# Nanobody mutations at the surface of a CesT family protein

The binder covers a surface of the Tir chaperone (CesT) family protein from Succinivibrio dextrinosolvens where a strand and short loops lie beside two helical segments. The binder is a 125-residue nanobody (VHH).

Target sequence: MENLKYQEYLQLLGKNLGLDLSFDENNVCEILVNSNDVVDIVANPDDHNLILSSVIAPDLPDPVSYSVIIDILDLALGPVLTRGGNCPVVGRDPENGMLVLYQVCTEAFIDNGFLPDIFMDFFKFKLSISQHLEKNAAKESSDKPAWIVTA

Starting binder sequence: QVQLVESGGGSVQAGGSLRLSCAASGQTSVLLGRGWFRQAPGKEREGVAALDALEGSTYYADSVKGRFTVSLDNAKNTVYLQMNSLKPEDTALYYCAASSEYSTEVLNPSSYQYWGQGTQVTVSA

Predicted complex (target, then binder):
């Protein structure tokens, strides 16, 4: 019954995106957006939520400047201050060093909203962060390398 | 492979209306842009109308603004071009286009990776 509810959420999203979406054996659905962007949707029926997740950057530049760190911190707090709970958050995964955007969406939040809109808002925010960081990397690297994806 | 199939073209007298349809299938990624383009004989392909899935915005060439409306039916994965108050200068081969990549140049043909084969619209004086 709860798995059916999560499949229905995903089917509505798939219809809106023009994709045939399904969860894999780990309750993950991978959605390709833009050339290189992936948004993962993880169903947690026992916890009554979905998680949207996307990698912003595979690592930070080495060395990283103070102004880049301040930009990341400022961007990460914005949605929390304006939206409260169920907002996207920015973090660095300590296991692999990736900068990740993720959003925990409770069933109540999804049911009161519209998952396709939630998904597109999530990707829009991810894109704005990526563009902001690329702009700052270009500015700081006038005589230095741009942001390095492999870092 | 993304496939785009246009329909709805034909002949109409000036002042008439036509509705073009473009059904999309076979996509493996989100389509972030949908557009309508046209090419008259001896002229370059030009942007007519576009829809941005990310912002939900519609865009129009100045020559069609107020007369043409682009819309998307998500359930059918089909984009429409409603063409009203048609003029002889609207006579052209109309193409549907789609993009899997974000772009701010939505009326530029170079922003689109997928194209239909076109449908003819002919407007008689």
């Amino acid at each position: 019954m709860e798995n059916l509810k999560y499949q229905e959420y995903l089917q509505l999203l798939g219809k809106n995106l023009g994709l045939d979406l399904s969860f894999d054996e780990n309750n993950v659905c991978e959605i390709l957006v833009n050339s290189n962007d992936v948004v993962d949707i993880v169903a947690n029926p026992d916890d009554h939520n979905l998680i949207l997740s996307s990698v912003i950057a595979p690592d930070l530049p080495d060395p990283v400047s103070y102004s880049v760190i301040i930009d990341i911190l400022d961007l990460a707090l914005g949605p929390v201050l304006t939206r409260g709970g169920n907002c996207p958050v920015v973090g660095r995964d300590p296991e692999n060093g990736m900068l990740v955007l993720y959003q925990v969406c409770t069933e109540a939040f999804i049911d009161n909203g519209f998952l396709p809109d939630i998904f597109m808002d999530f990707f829009k925010f991810k894109l704005s962060i990526s563009q902001h960081l690329e702009k700052n990397a270009a500015k700081e690297s006038s005589d230095k390398p741009a942001w390095i994806v492999t870092a | 492979q993304v496939q785009l199939v246009e329909s709805g073209g034909g002949s109409v007298q000036a002042g008439g209306s036509l509705r073009l349809s473009c059904a999309a299938s076979g996509q493996t990624s989100v389509l972030l842009g949908r557009g309508w383009f046209r090419q008259a004989p001896g002229k370059e392909r030009e942007g007519v109308a576009a829809l941005d899935a990310l912002e939900g915005s519609t865009y129009y060439a100045d020559s069609v603004k107020g007369r043409f409306t682009v819309s998307l039916d998500n359930a059918k994965n089909t984009v429409y071009l409603q063409m009203n108050s048609l003029k002889p200068e609207d006579t052209a081969l109309y193409y549907c286009a789609a993009s899997s990549e974000y772009s701010t140049e939505v009326l530029n043909p170079s922003s689109y990776q997928y194209w239909g084969q076109g449908t003819q619209v002919t407007v008689s004086a």

Numbering is sequential along each chain and follows no antibody scheme. At the start, the binder's CDR1 loop meets target L17 to L19 and the strand at L32 and V33. CDR2 rests on the target helix carrying F123 and K124, and CDR3 reaches target N34, S35 and L127.

All structures and effects on binding here are computed predictions, not measurements. Each step mutates the parent, meaning the best design so far.

## Step 1: L54H

Binder L54, in CDR2, rests against target F123 and K124. The L54H variant's predicted affinity falls sharply. No reliable pose emerges, but a polar ring probably suits this greasy stretch of helix less than leucine does. L54 stays.

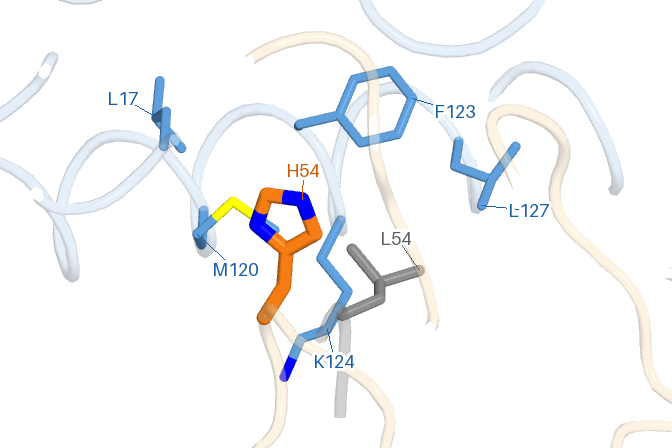
L54H overlaid on the parent's pose near target F123 and K124, with the old side chain gray, the new one orange and target residues blue. Dashes in these pictures mark polar contacts in a single prediction; the description keeps to bonds found in a majority of the models.

## Step 2: V30F

Binder V30, in CDR1, touches target L17 and V33, and its backbone hydrogen-bonds to that of target L32. V30F is predicted to make the nanobody bind far worse. The variant cannot be placed with confidence, perhaps because the ring is too large for the space. V30 stays.

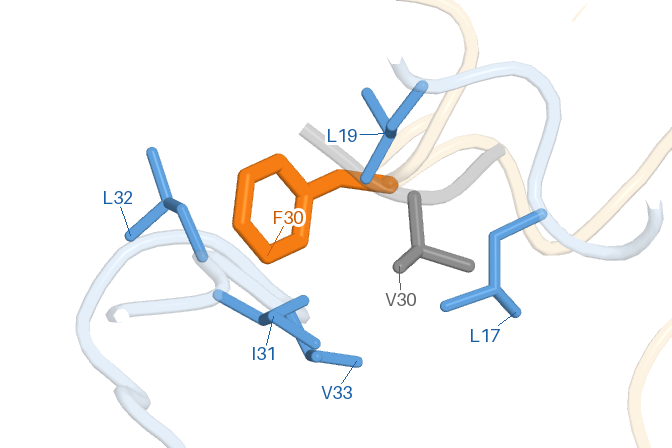
V30F overlaid on the parent's pose, with target L17, L32 and V33.

## Step 3: S29I

Binder S29, in CDR1, lies against target L32. With S29I, the binder is expected to bind more strongly than the parent. Isoleucine contacts target L32, V33 and S35, and binder S100 gains a backbone hydrogen bond with S35. A larger nonpolar side chain likely covers the strand better. S29I is carried forward.

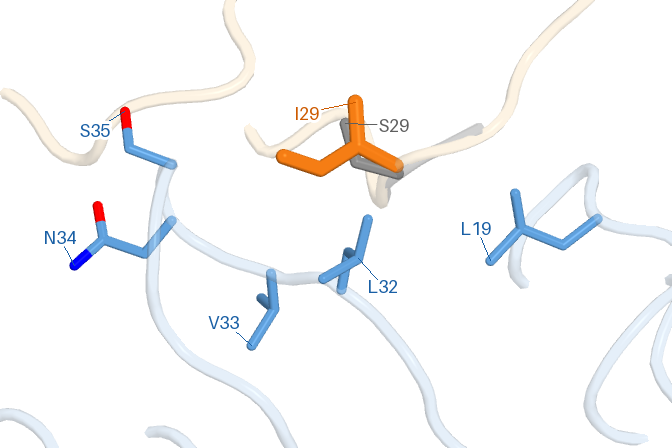
S29I with target L32, V33 and S35.

## Step 4: Q27L

Binder Q27, in CDR1, hydrogen-bonds to the backbone of target L17 and touches G18 and L19. Q27L lowers predicted affinity. Leucine keeps only the G18 contact, suggesting that the glutamine amide helps hold this target loop. Q27 stays.

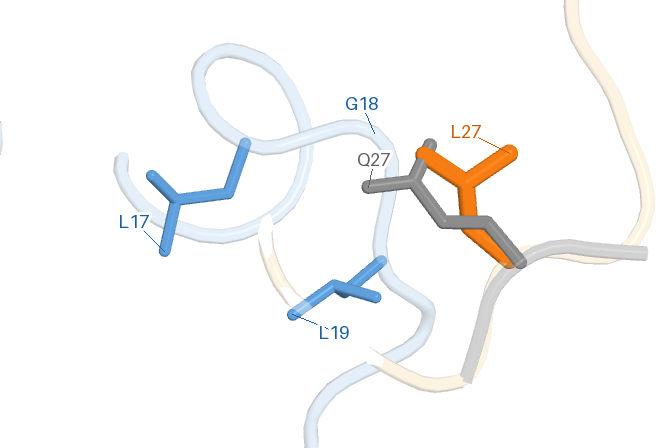
Q27L with target L17, G18 and L19.

## Step 5: L31P

Binder L31, in CDR1, has no consistent contact with the target. The L31P variant's computed affinity drops steeply. Its pose is uncertain, and direct contacts do not explain the loss. Proline may distort the backbone that positions the neighboring binder residues. L31 stays.

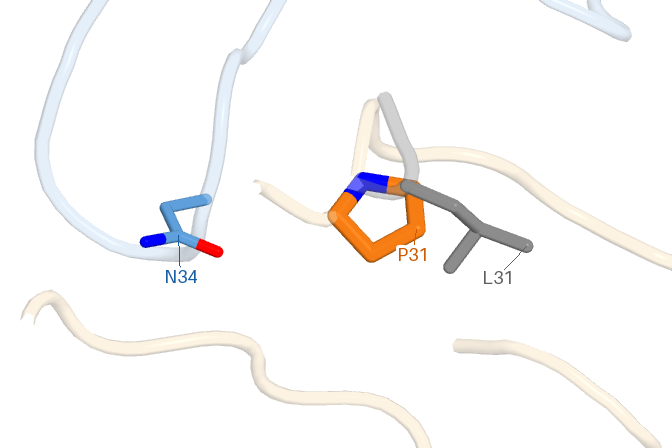
L31P with target N34.

## Step 6: Y102P

Binder Y102, in CDR3, hydrogen-bonds through its backbone to target N34 and leans on L127. Y102P makes the nanobody bind worse in the prediction. Proline only grazes both residues. Other contacts shift too, and the salt bridge from binder E55 to target K124 disappears. Losing both the aromatic ring and the backbone NH is a plausible cause. Y102 stays.

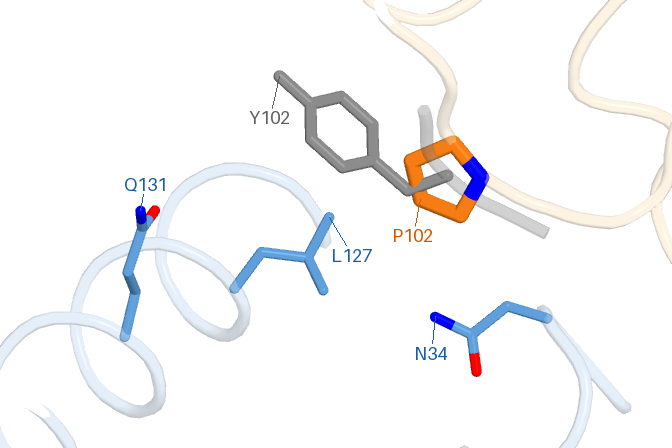
Y102P with target N34, L127 and Q131.

## Step 7: E55D

Binder E55, in CDR2, forms a salt bridge with target K124. With E55D, modelled binding is much weaker than the parent's. Aspartate hardly reaches the lysine, so the same charge on a shorter side chain appears insufficient. E55 stays.

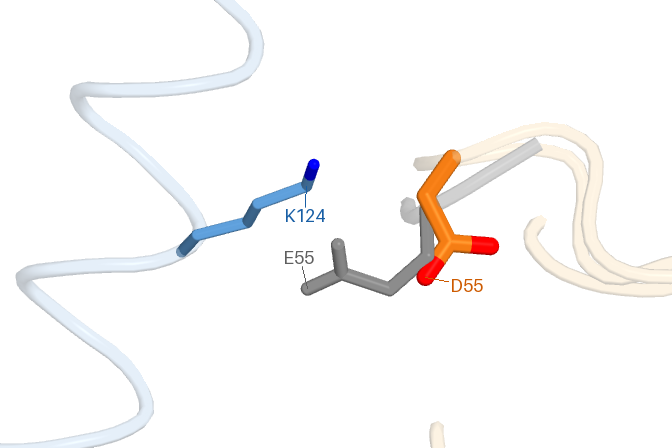
E55D with target K124.

## Step 8: L32W

Binder L32, in CDR1, contacts target N34 and F123 in the current parent. L32W raises predicted affinity. Tryptophan hydrogen-bonds to the backbone of target V33 and lies against V33, M120 and F123. Binder E101 gains contacts with target N34 and S35, while binder I29 and S100 lose theirs with S35. The large ring probably helps by spanning strand and helix. L32W joins S29I in the parent.

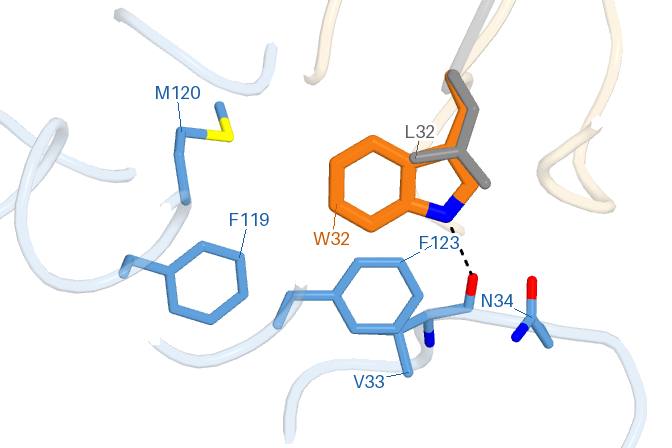
L32W with target V33, M120 and F123.

## Step 9: W32Y

Binder W32 now touches target V33, M120 and F123 and bonds to the V33 backbone. The W32Y variant's predicted affinity decreases greatly. Tyrosine keeps the hydrogen bond but misses M120, and binder L54 and E101 also lose contacts. The bond alone seems insufficient without tryptophan's size and shape. W32 stays.

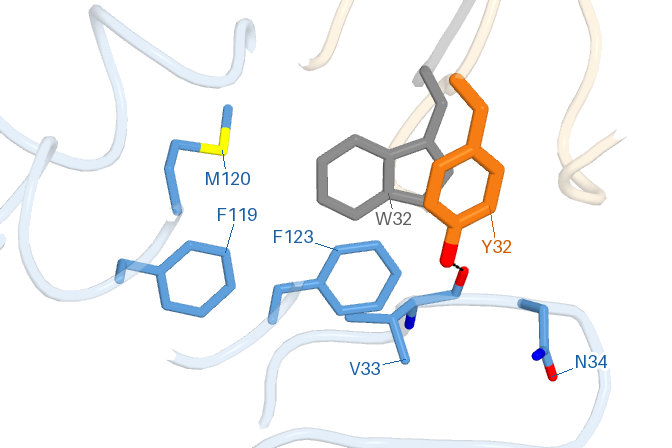
W32Y with target V33, M120 and F123.

## Step 10: A53Y

Binder A53, in CDR2, only brushes target M120. A53Y leaves predicted binding about the same. Tyrosine contacts target N16 and M120 and hydrogen-bonds to the N16 backbone. These additions bring no clear benefit, possibly because accommodating the bulky, partly polar ring has its own cost. The mutation is not carried forward.

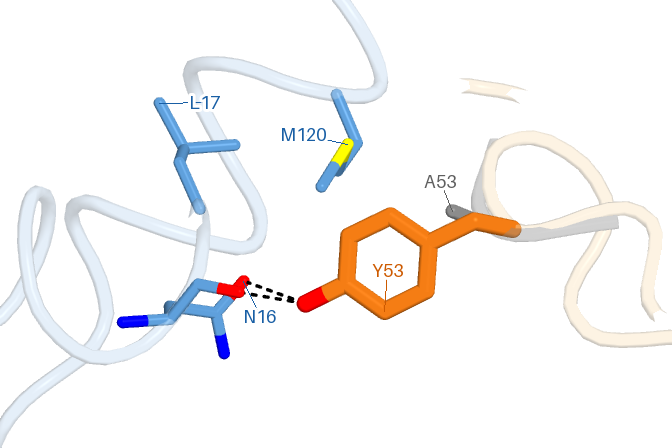
A53Y with target N16, L17 and M120.

## Step 11: L54I

Binder L54 sits against target M120, F123 and K124 in this parent. The L54I binder is computed to bind far more weakly. Isoleucine touches target L17 and M120 and leaves F123 and K124, while binder E55 picks up M120 and binder Y102 picks up F123. Branching nearer the backbone may force a poorer seating on the helix. L54 stays.

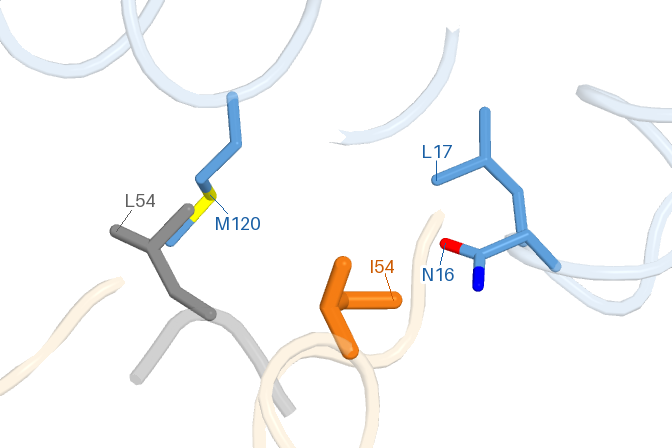
L54I with the parent overlaid on the variant's pose, showing target N16, L17 and M120.

## Step 12: L54Y

Tyrosine replaces the same binder leucine, which contacts target M120, F123 and K124. L54Y lowers predicted affinity by a wide margin. The ring retains F123 and K124 but loses M120, and CDR3 gives up contacts with target N34 and S35. The extra bulk may nudge the binder out of place. L54 stays.

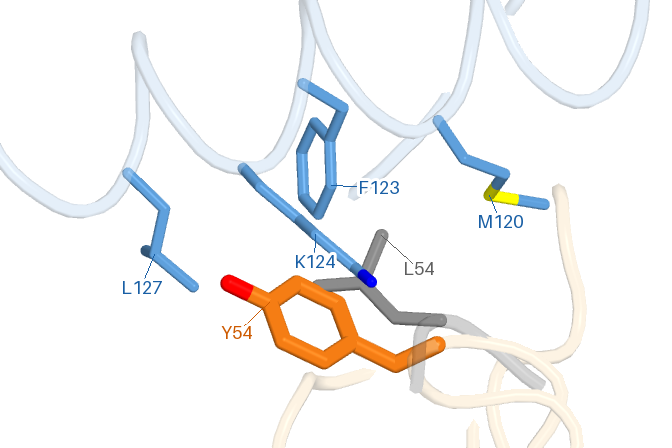
L54Y with target M120, F123, K124 and L127.

## Step 13: W32F

Binder W32 links target V33, including its backbone, to M120 and F123. The W32F variant's modelled affinity is far lower. Phenylalanine still meets V33 and F123 but lacks the hydrogen bond and the M120 contact. Leucine, tyrosine and phenylalanine all miss M120, which suggests that tryptophan's reach matters. W32 stays.

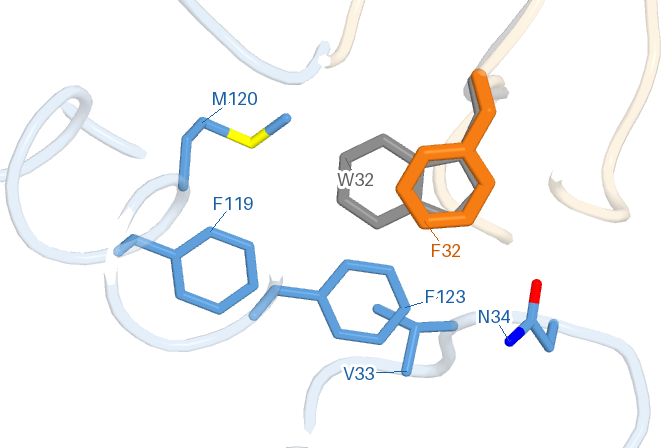
W32F with target V33, M120 and F123.

## Step 14: I29D

Binder I29 lies along target L32 and N34 in this parent. I29D is predicted to make binding much worse. No dependable pose is found, but burying a charge against the target's leucine is likely to be costly. I29 stays.

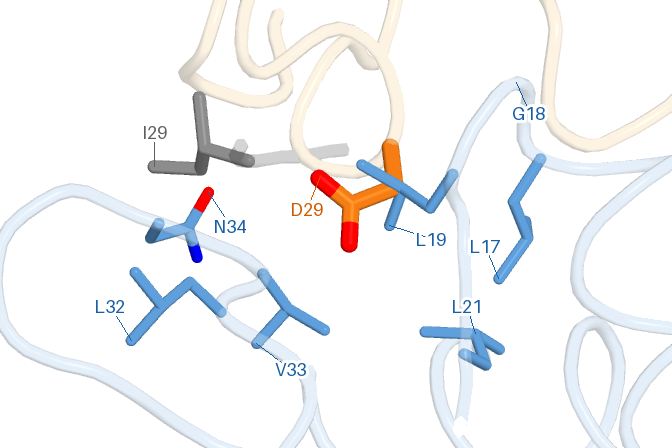
I29D overlaid on the parent's pose, with target L19, L32 and N34.

## Step 15: A53L

Binder A53 still makes only glancing contact with target M120. With A53L, the binder is expected to bind more strongly than the parent. Leucine settles against M120. Tyrosine also reaches that methionine without a clear gain, so the benefit probably depends on the fit of a smaller, aliphatic side chain. A53L is carried forward.

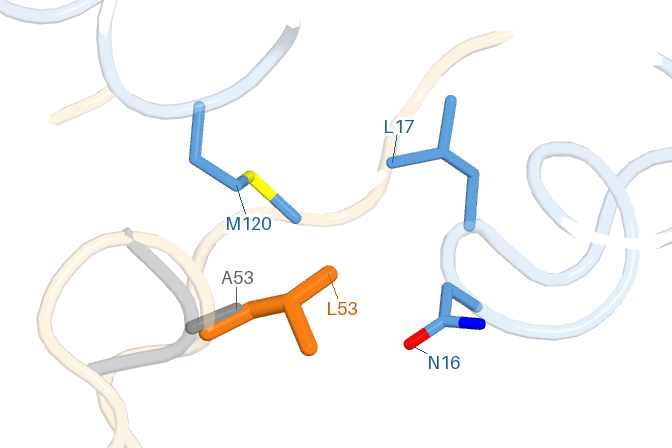
A53L with target N16, L17 and M120.

## Step 16: V30H

Binder V30 nestles against target L17 and V33 and pairs its backbone with target L32. V30H sharply lowers computed affinity. The pose is unresolved, as with phenylalanine, which is consistent with a site too tight for a ring. Histidine's polarity may add to the penalty. V30 stays.

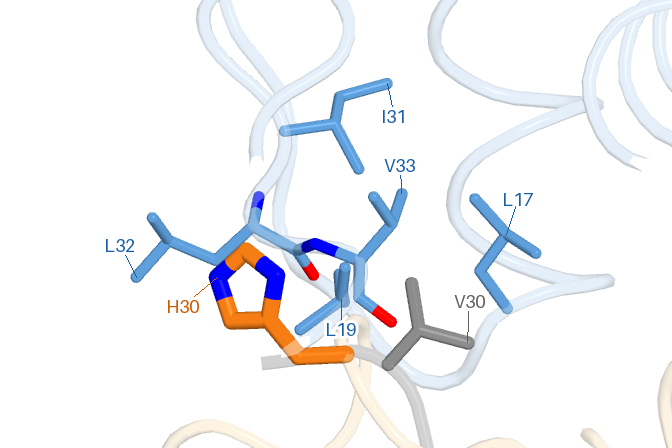
V30H overlaid on the parent's pose, with target L17, L32 and V33.

## S29I+L32W+A53L

The best design overall is S29I+L32W+A53L. It is predicted to bind far better than the starting nanobody, and its interface is modelled with confidence.

Final binder sequence: QVQLVESGGGSVQAGGSLRLSCAASGQTIVLWGRGWFRQAPGKEREGVAALDLLEGSTYYADSVKGRFTVSLDNAKNTVYLQMNSLKPEDTALYYCAASSEYSTEVLNPSSYQYWGQGTQVTVSA

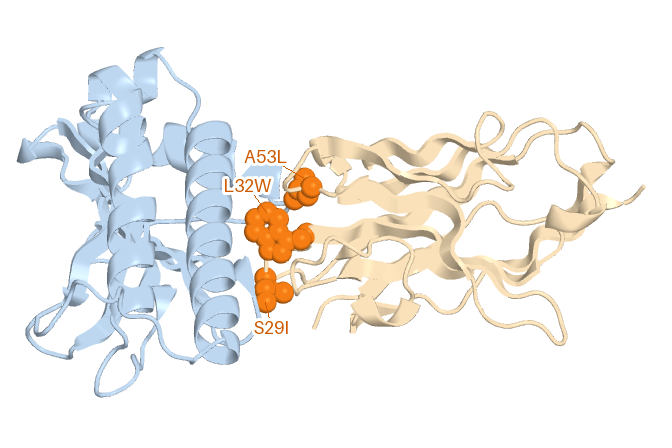
The whole final complex, with the target pale blue, the binder pale orange and the S29I+L32W+A53L side chains as orange spheres.

## What this target wants from a binder

The predictions favor closely fitted nonpolar side chains across the target's strand and helices. In CDR1, that means isoleucine at binder position 29 against target L32, a compact valine at 30 against target L17 and V33, and tryptophan at 32 reaching from the V33 backbone to M120 and F123. In CDR2, they favor leucines at 53 and 54, which together cover target M120, F123 and K124.

Polar contacts border this core. The predictions favor keeping binder Q27 for the backbone of target L17, E55 for its reach to target K124, and Y102 for target N34 and L127. Binder E101 also hydrogen-bonds to target S35, though no mutation tests it.

The predictions disfavor rings at binder positions 30 and 54, isoleucine at 54, smaller aromatics at 32, aspartate at 29 or 55, leucine at 27, and proline at 31 or 102. Even conservative mutations can carry large predicted losses on this surface, so side-chain length and shape deserve as much attention as chemical class.